# Substitutions in a nanobody against a Trametes EF-hand protein

The target was an EF-hand domain-containing protein from Trametes.

Target sequence: MSFYLKHRNFKVMASIFKISTGDRHSIRWEDFVHTMSALGFRYSTNKGSQRTFKPRRSELKPNFRCHEERQLDAYRQDVIAPKLTAHFGWTASSFKLKQ

Starting nanobody, numbered sequentially: QVQLVETGGGLVQPGGSLRLSCAASGFTFSKSLMGWARQVPGKGLEWVSYITSYDVEAYQDSVKGRFTISRDNAKSTVYLQMNSLKPEDTAVYYCATVDDSREDDPGKISWGQGTQVTVSS

Predicted structure:
């Protein structure tokens, strides 16, 4: 699937996947959660720092789990990007800015 | 009672266009994921496109750039604009909604009755 996102959510994925030439930026956890929710995931908290993103539709993909960080800095984004690719097949080409 | 009523199907030549509409009732439309799936002869049911309550649009790769999904929350209606139609787009197209009010379970899918789209020279 290819996703067309409004600017707020596109900036999050553009930073994680380095879609735009230029600015990788720090991402607040709440903005990452908002973007995942907009992509059709439910967000739930687990014990400790573990968080679960459940697809709202069974055929989308299995659950994705990661640890909450107050900020996703460039290092954390470089860790999470290949996990998202391995889990969902997402790449830089999966996301487009909705005009 | 969830009700989904598709309109706009028909016969069209390759390269032509159709606009499907789905009028929805019986649920909170503005908070629901809406989508289109199709039953292609000899293949299973497949998702074509969906639009989330956050207006994120998703497209199957074979239709991206040709099909556009949109929603009108005031009219409780979802649309599929289908341009540059090909014979392989021939299918019964179903409107679908996912109830996403439950936090602990994937939503139940509700389906319309379907509308036939035939692309033939």
């Amino acid at each position: 699937m290819s996703f067309y996102l409004k600017h707020r959510n596109f900036k999050v994925m553009a930073s994680i996947f380095k879609i735009s030439t230029g600015d990788r930026h720090s991402i607040r956890w709440e903005d990452f959660v908002h973007t995942m929710s907009a992509l059709g995931f439910r967000y739930s908290t687990n014990k400790g720092s573990q968080r679960t993103f459940k697809p709202r539709r069974s055929e989308l993909k299995p659950n994705f789990r990661c640890h909450e960080e107050r900020q996703l800095d460039a290092y954390r984004q470089d860790v999470i990007a290949p996990k998202l690719t391995a889990h969902f097949g997402w790449t830089a080409s999966s996301f487009k800015l909705k005009q | 009672q969830v009700q989904l009523v598709e309109t706009g199907g028909g016969l069209v030549q390759p390269g032509g266009s159709l606009r499907l509409s789905c009028a929805a009732s019986g649920f909170t439309f503005s908070k629901s994921l809406m989508g289109w799936a199709r039953q292609v002869p000899g293949k299973g049911l497949e998702w074509v496109s969906y639009i989330t309550s956050y207006d994120v649009e998703a497209y199957q790769d074979s239709v991206k750039g040709r099909f556009t999904i949109s929603r009108d929350n005031a009219k409780s209606t979802v649309y599929l604009q289908m341009n540059s139609l090909k014979p392989e787009d021939t299918a019964v197209y179903y409107c679908a909604t996912v109830d996403d009010s439950r936090e602990d379970d994937p939503g139940k899918i509700s389906w319309g009755q379907g509308t036939q789209v035939t692309v033939s020279s």

All structures and binding outcomes described here were predicted by computation, and none was measured.

1. The first variant changed D to Y at position 55 and Y to H at position 59, both in CDR2. D55 had formed a salt bridge with target K6 and a backbone hydrogen bond to K98, while Y59 touched target S2 and Y4. Computed binding went down. No reliable pose emerged, so neither substitution could be singled out.

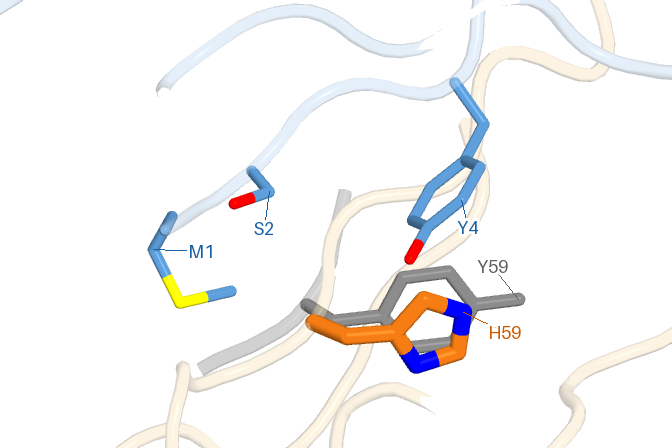
Y to H at position 59 near target M1, S2 and Y4, with the old side chain gray, the new orange and the target blue. Here and below, any dashes link polar atoms that lie close in one sampled model; the description keeps to bonds found in a majority of the models.

2. Next came Y to V at position 50 in CDR2 and V to Y at position 98 in CDR3, which had rested against target M1 and R57, respectively. The predicted effect was negative. The complex was too uncertain to show why.

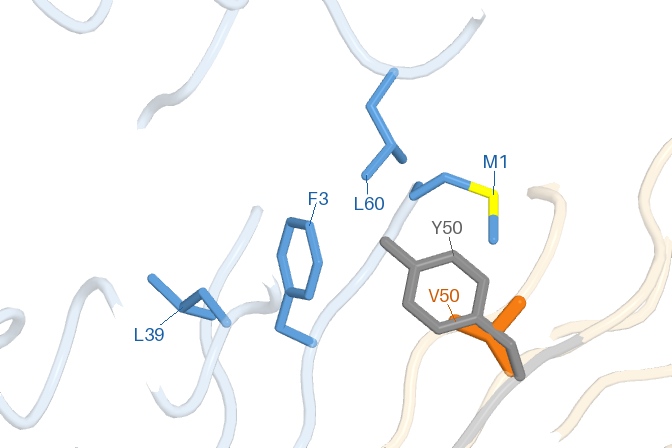
Y to V at position 50, overlaid on the earlier pose near target M1, F3, L39 and L60.

3. Y to I at position 54 in CDR2 accompanied R to D at position 102 in CDR3. Y54 had lain against target helix residues H34, S37 and A38, whereas R102 had no stable contact. The variant was inferior by the score and could not be placed reliably. Isoleucine may have covered the helix poorly, but its effect was not isolated.

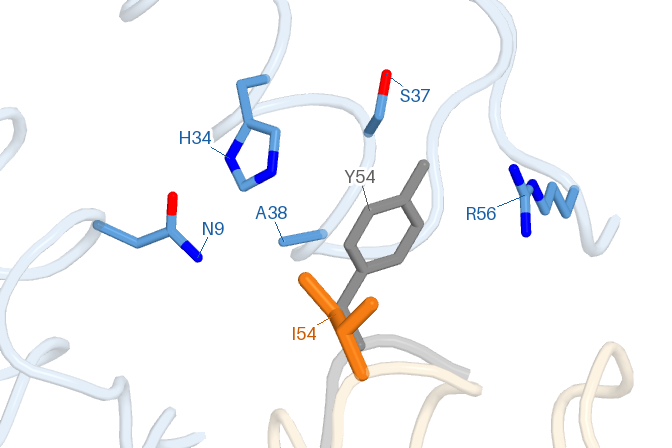
Y to I at position 54, overlaid on the earlier pose near target H34, S37 and A38.

4. This variant combined L to M at position 33 in CDR1 with D to L at position 99 in CDR3. L33 had touched target R57, and D99 had no regular partner. Computed binding was essentially unchanged, and the starting sequence remained the working design. M33 touched target R56 instead, apparently an even trade, while L99 gained no lasting contact.

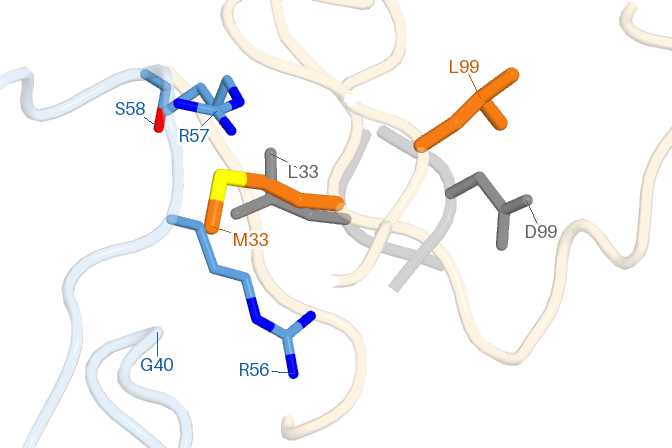
L to M at position 33 and D to L at position 99, near target R56, R57 and S58.

5. Y to D at position 50 and Y to M at position 54 replaced the rings against target M1 and the target helix. The pair was predicted to improve binding and entered the working design. D50 formed a salt bridge with target R57, despite the nearby negative charge of target E59. M54 touched target S37 and A38, and framework W47 took up contact with target M1. The new charge pair was a plausible cause, though untested alone.

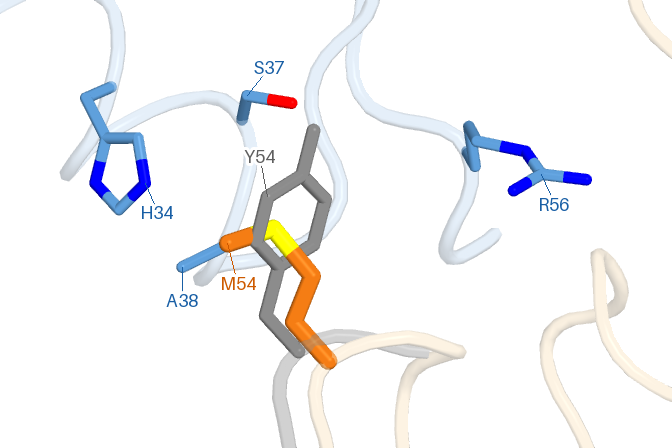
Y to M at position 54, near target H34, S37 and A38.

6. Y to V at position 59 came with I to G at position 109 in CDR3. Y59 had bonded backbone to backbone with target S2 and leaned on target Y4, while I109 grazed target S58. Computed binding went up, and both were kept. V59 preserved the backbone bond, binder E57 now packed against target Y4, and G109 had no stable contact. Valine's preference for strands may have suited this pairing, although glycine could also have contributed.

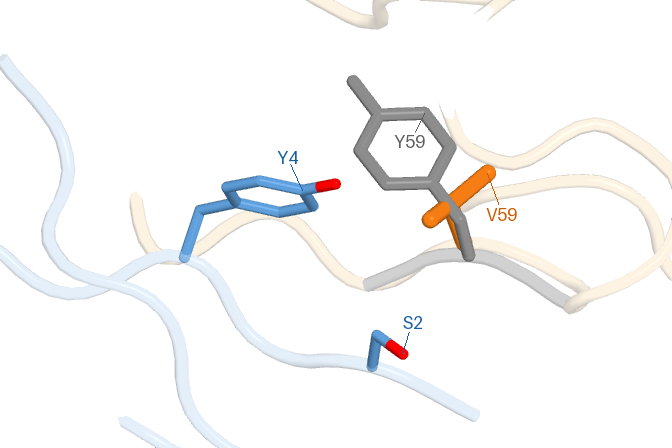
Y to V at position 59, near target S2 and Y4.

7. The next substitutions were D to K at position 55 and S to K at position 101 in CDR3. D55 had made a backbone hydrogen bond to target K98, and S101 had no consistent contact. The predicted effect was strongly negative, with no dependable pose. Repulsion between binder K55 and target K6 and K98 was one possible reason.

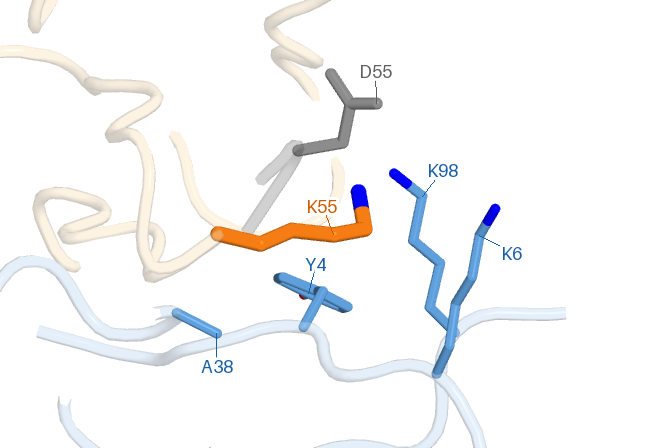
D to K at position 55, overlaid on the earlier pose near target K6 and K98.

8. M to Y at position 54 was paired with R to K at position 102. In the working design, M54 touched target H34 and A38, while R102 lacked a partner. The variant proved superior by the score and was carried forward. Y54 spanned target H34, S37 and A38, and K102 remained unengaged, suggesting, without isolating it, a benefit from the broad ring against the helix.

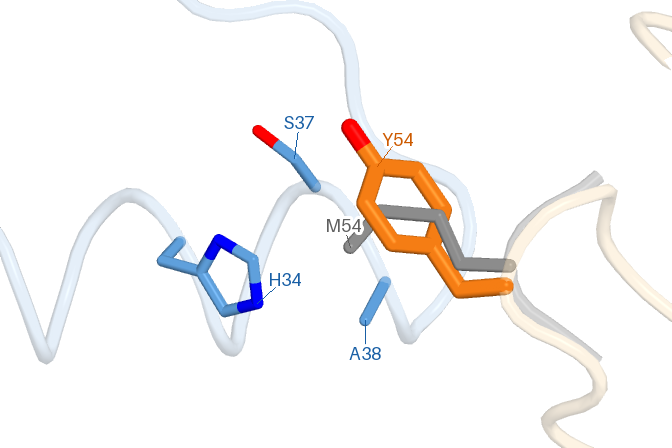
M to Y at position 54, near target H34, S37 and A38.

9. E to F at position 57 in CDR2 accompanied P to Q at position 106 in CDR3. E57 had packed against target Y4 and K98, with a backbone bond to the first and a salt bridge to the second. P106 had brushed target S58. Computed binding fell sharply. F57 kept the packing and backbone bond but lost the salt bridge, and Q106 skimmed target P55 and R56. Aromatic bulk, lost charge or a loop loosened without proline could each have mattered.

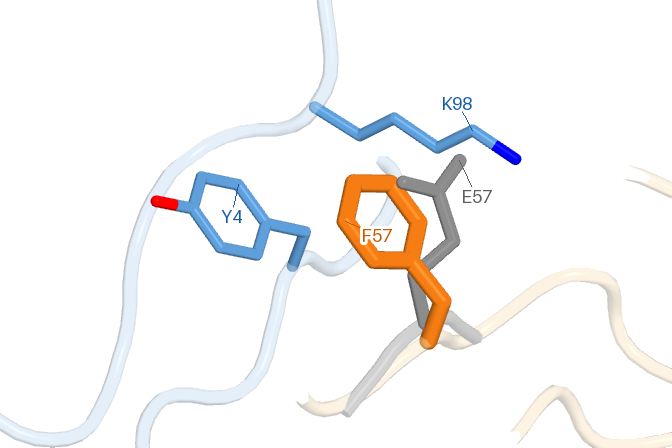
E to F at position 57, near target Y4 and K98.

10. V to G at position 59 was combined with D to Y at position 100 in CDR3. V59 had bonded to the backbone of target S2, and D100 had formed salt bridges with target R42 and R56. The pair was predicted to impair binding severely. G59 kept its backbone bond and Y100 merely packed against target R56, while framework contacts with target M1 and S2 were lost. Glycine may have slackened the strand, or tyrosine may have fitted poorly.

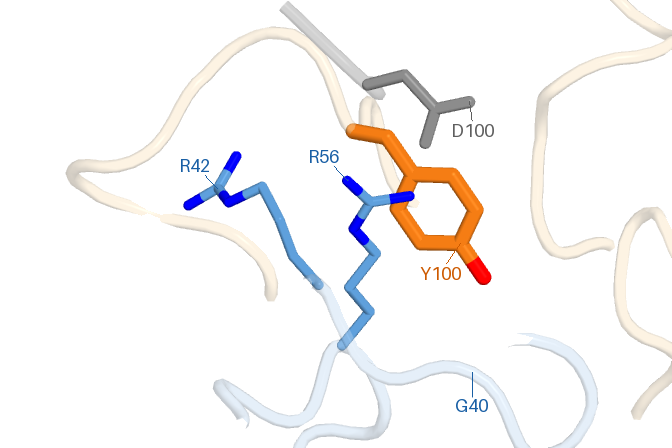
D to Y at position 100, near target G40, R42 and R56.

11. S to N at position 110 altered a CDR3 residue with no persistent target contact. The predicted effect was neutral, and serine stayed. Asparagine also found no partner, which probably explained the indifference.

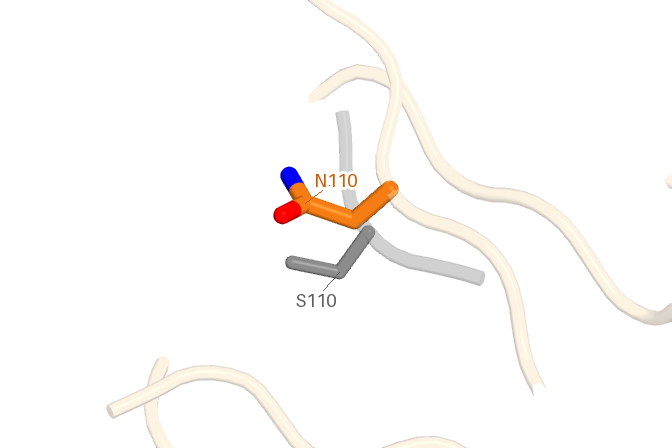
S to N at position 110, with no target residue close enough to draw.

12. E to K at position 103 reversed a CDR3 charge that had lightly touched target R42 and K54. Computed binding held about level, and the substitution was not kept. K103 made no stable contact, suggesting that those glancing interactions had contributed little.

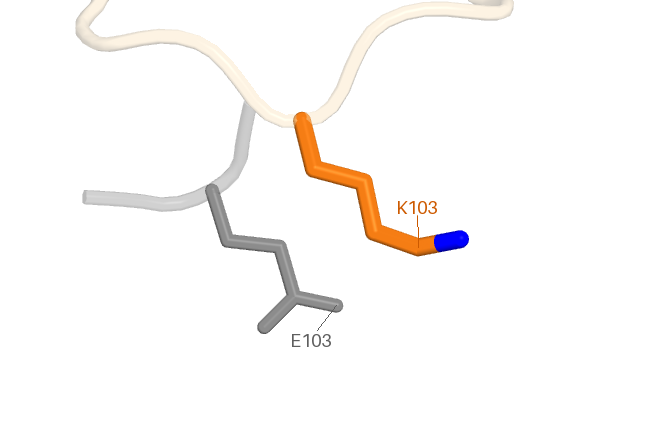
E to K at position 103, with the old binder overlaid on the new pose and no target residue nearby.

13. T to D at position 52 replaced a CDR2 residue hydrogen-bonded to the backbone of target A38. The variant was far inferior by the score. No trustworthy pose emerged, but this substitution alone was responsible. Aspartate probably could not replace the threonine hydroxyl as a donor, and may have put a charge against a backbone carbonyl.

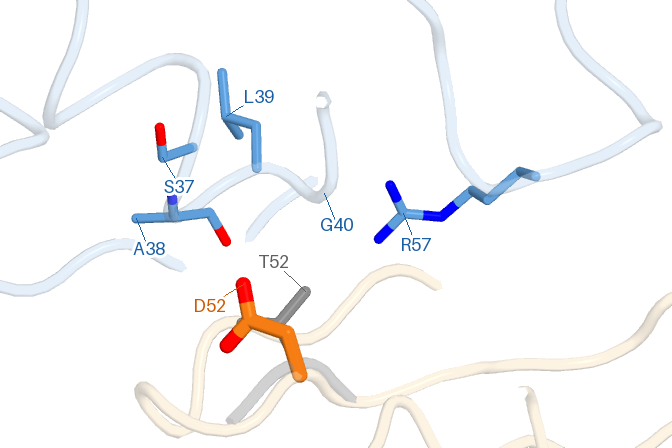
T to D at position 52, overlaid on the earlier pose near target S37, A38 and L39.

14. S to V at position 32 in CDR1 came with D to K at position 100. S32 had grazed target R56, and D100 had paired with target R42 and R56. Predicted binding scarcely moved, and neither was adopted. V32 had no lasting contact, but K100 bonded backbone to backbone with target R56 and lay against target R57 and S58. These contacts may have offset the lost salt bridges, whose absence alone therefore seemed unlikely to explain variant 10.

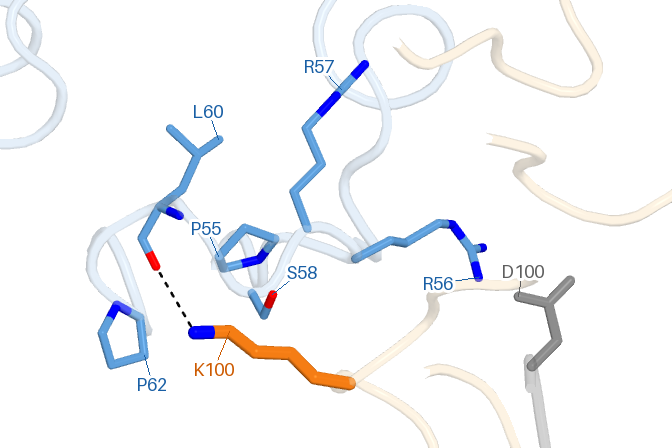
D to K at position 100, with the old binder overlaid on the new pose near target R56, R57 and S58.

15. K to Y at position 108 changed a CDR3 residue without a regular target partner. The predicted effect was positive, and Y108 joined the working design. It made no stable contact itself, but binder A58 and P106 gained packing against target M1 and S58, respectively. The benefit was presumably indirect, perhaps through loop shape.

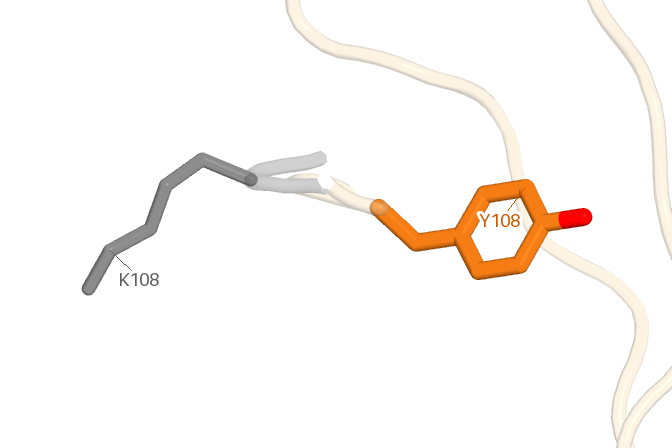
K to Y at position 108, with the old binder overlaid on the new pose and no target residue nearby.

16. E to S at position 57 shortened the side chain lying against target Y4 and K98. The variant was comparable by the score, so glutamate remained. S57 retained the backbone bond to target Y4, and binder D55 took over the salt bridge to target K98, which may have compensated.

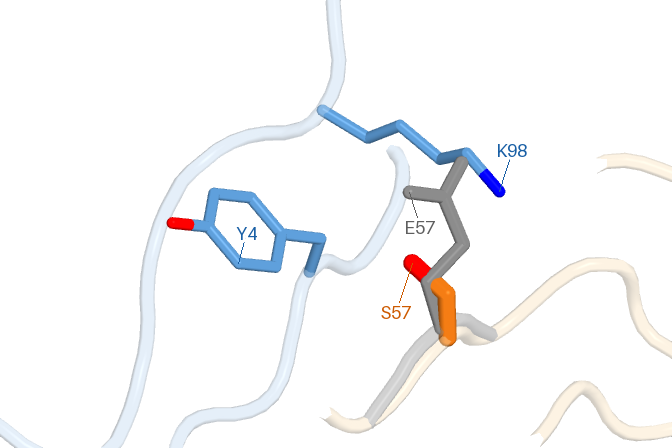
E to S at position 57, near target Y4 and K98.

17. E to Y at position 57 and V to T at position 59 changed the residues paired with the backbone of target Y4 and S2. Computed binding dropped steeply. Both backbone bonds survived, but the salt bridge to target K98 disappeared, as did hydrogen bonds from framework D61 and K64 to target S2. Together with variants 9 and 16, this suggested that aromatic bulk suited position 57 poorly, although neither ring was tested alone.

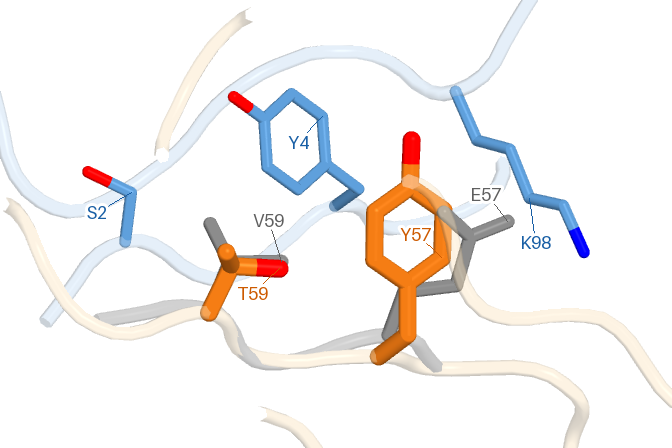
E to Y at position 57 and V to T at position 59, near target S2, Y4 and K98.

The best design was variant 15, which differed from the start in carrying D50, V59, K102, Y108 and G109. It was far superior to the start by the score, and its interface was predicted with confidence.

Final sequence: QVQLVETGGGLVQPGGSLRLSCAASGFTFSKSLMGWARQVPGKGLEWVSDITSYDVEAVQDSVKGRFTISRDNAKSTVYLQMNSLKPEDTAVYYCATVDDSKEDDPGYGSWGQGTQVTVSS

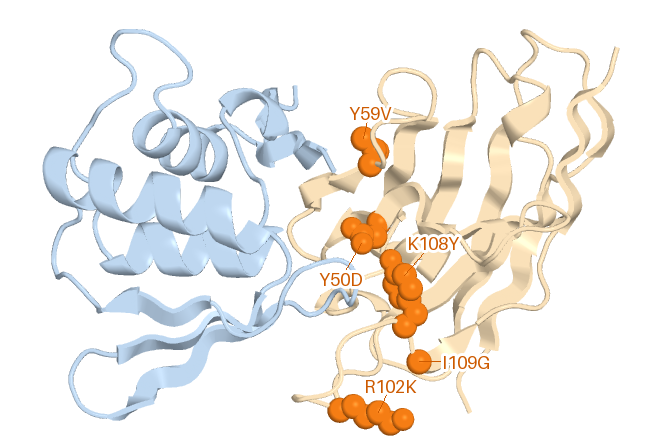
The final complex, with the target pale blue, the binder pale orange and side chains that differ from the start as orange spheres.

Against this target, the predictions favored a binder anchored by CDR2. Binder positions 57 and 59 paired with the backbone of target Y4 and S2, with glutamate or serine suiting 57 and valine suiting 59. Small nonpolar V56 and A58 covered a hydrophobic patch around target F3, while framework W47, D61 and K64 held target M1 and S2. The target helix was best met by threonine at binder position 52 and tyrosine at 54, and target R57 and K6 by aspartates at 50 and 55.

In CDR3, the predictions favored tyrosine at 108. Acidic D100, E103 and D104 met target R56, R42 and K54, although lysine had been tolerated at 100 and 103. The clearest thing to avoid was aspartate at 52. On the weaker evidence of paired substitutions, the predictions also disfavored aromatic residues at 57, lysine or tyrosine at 55, and glycine at 59 combined with tyrosine at 100.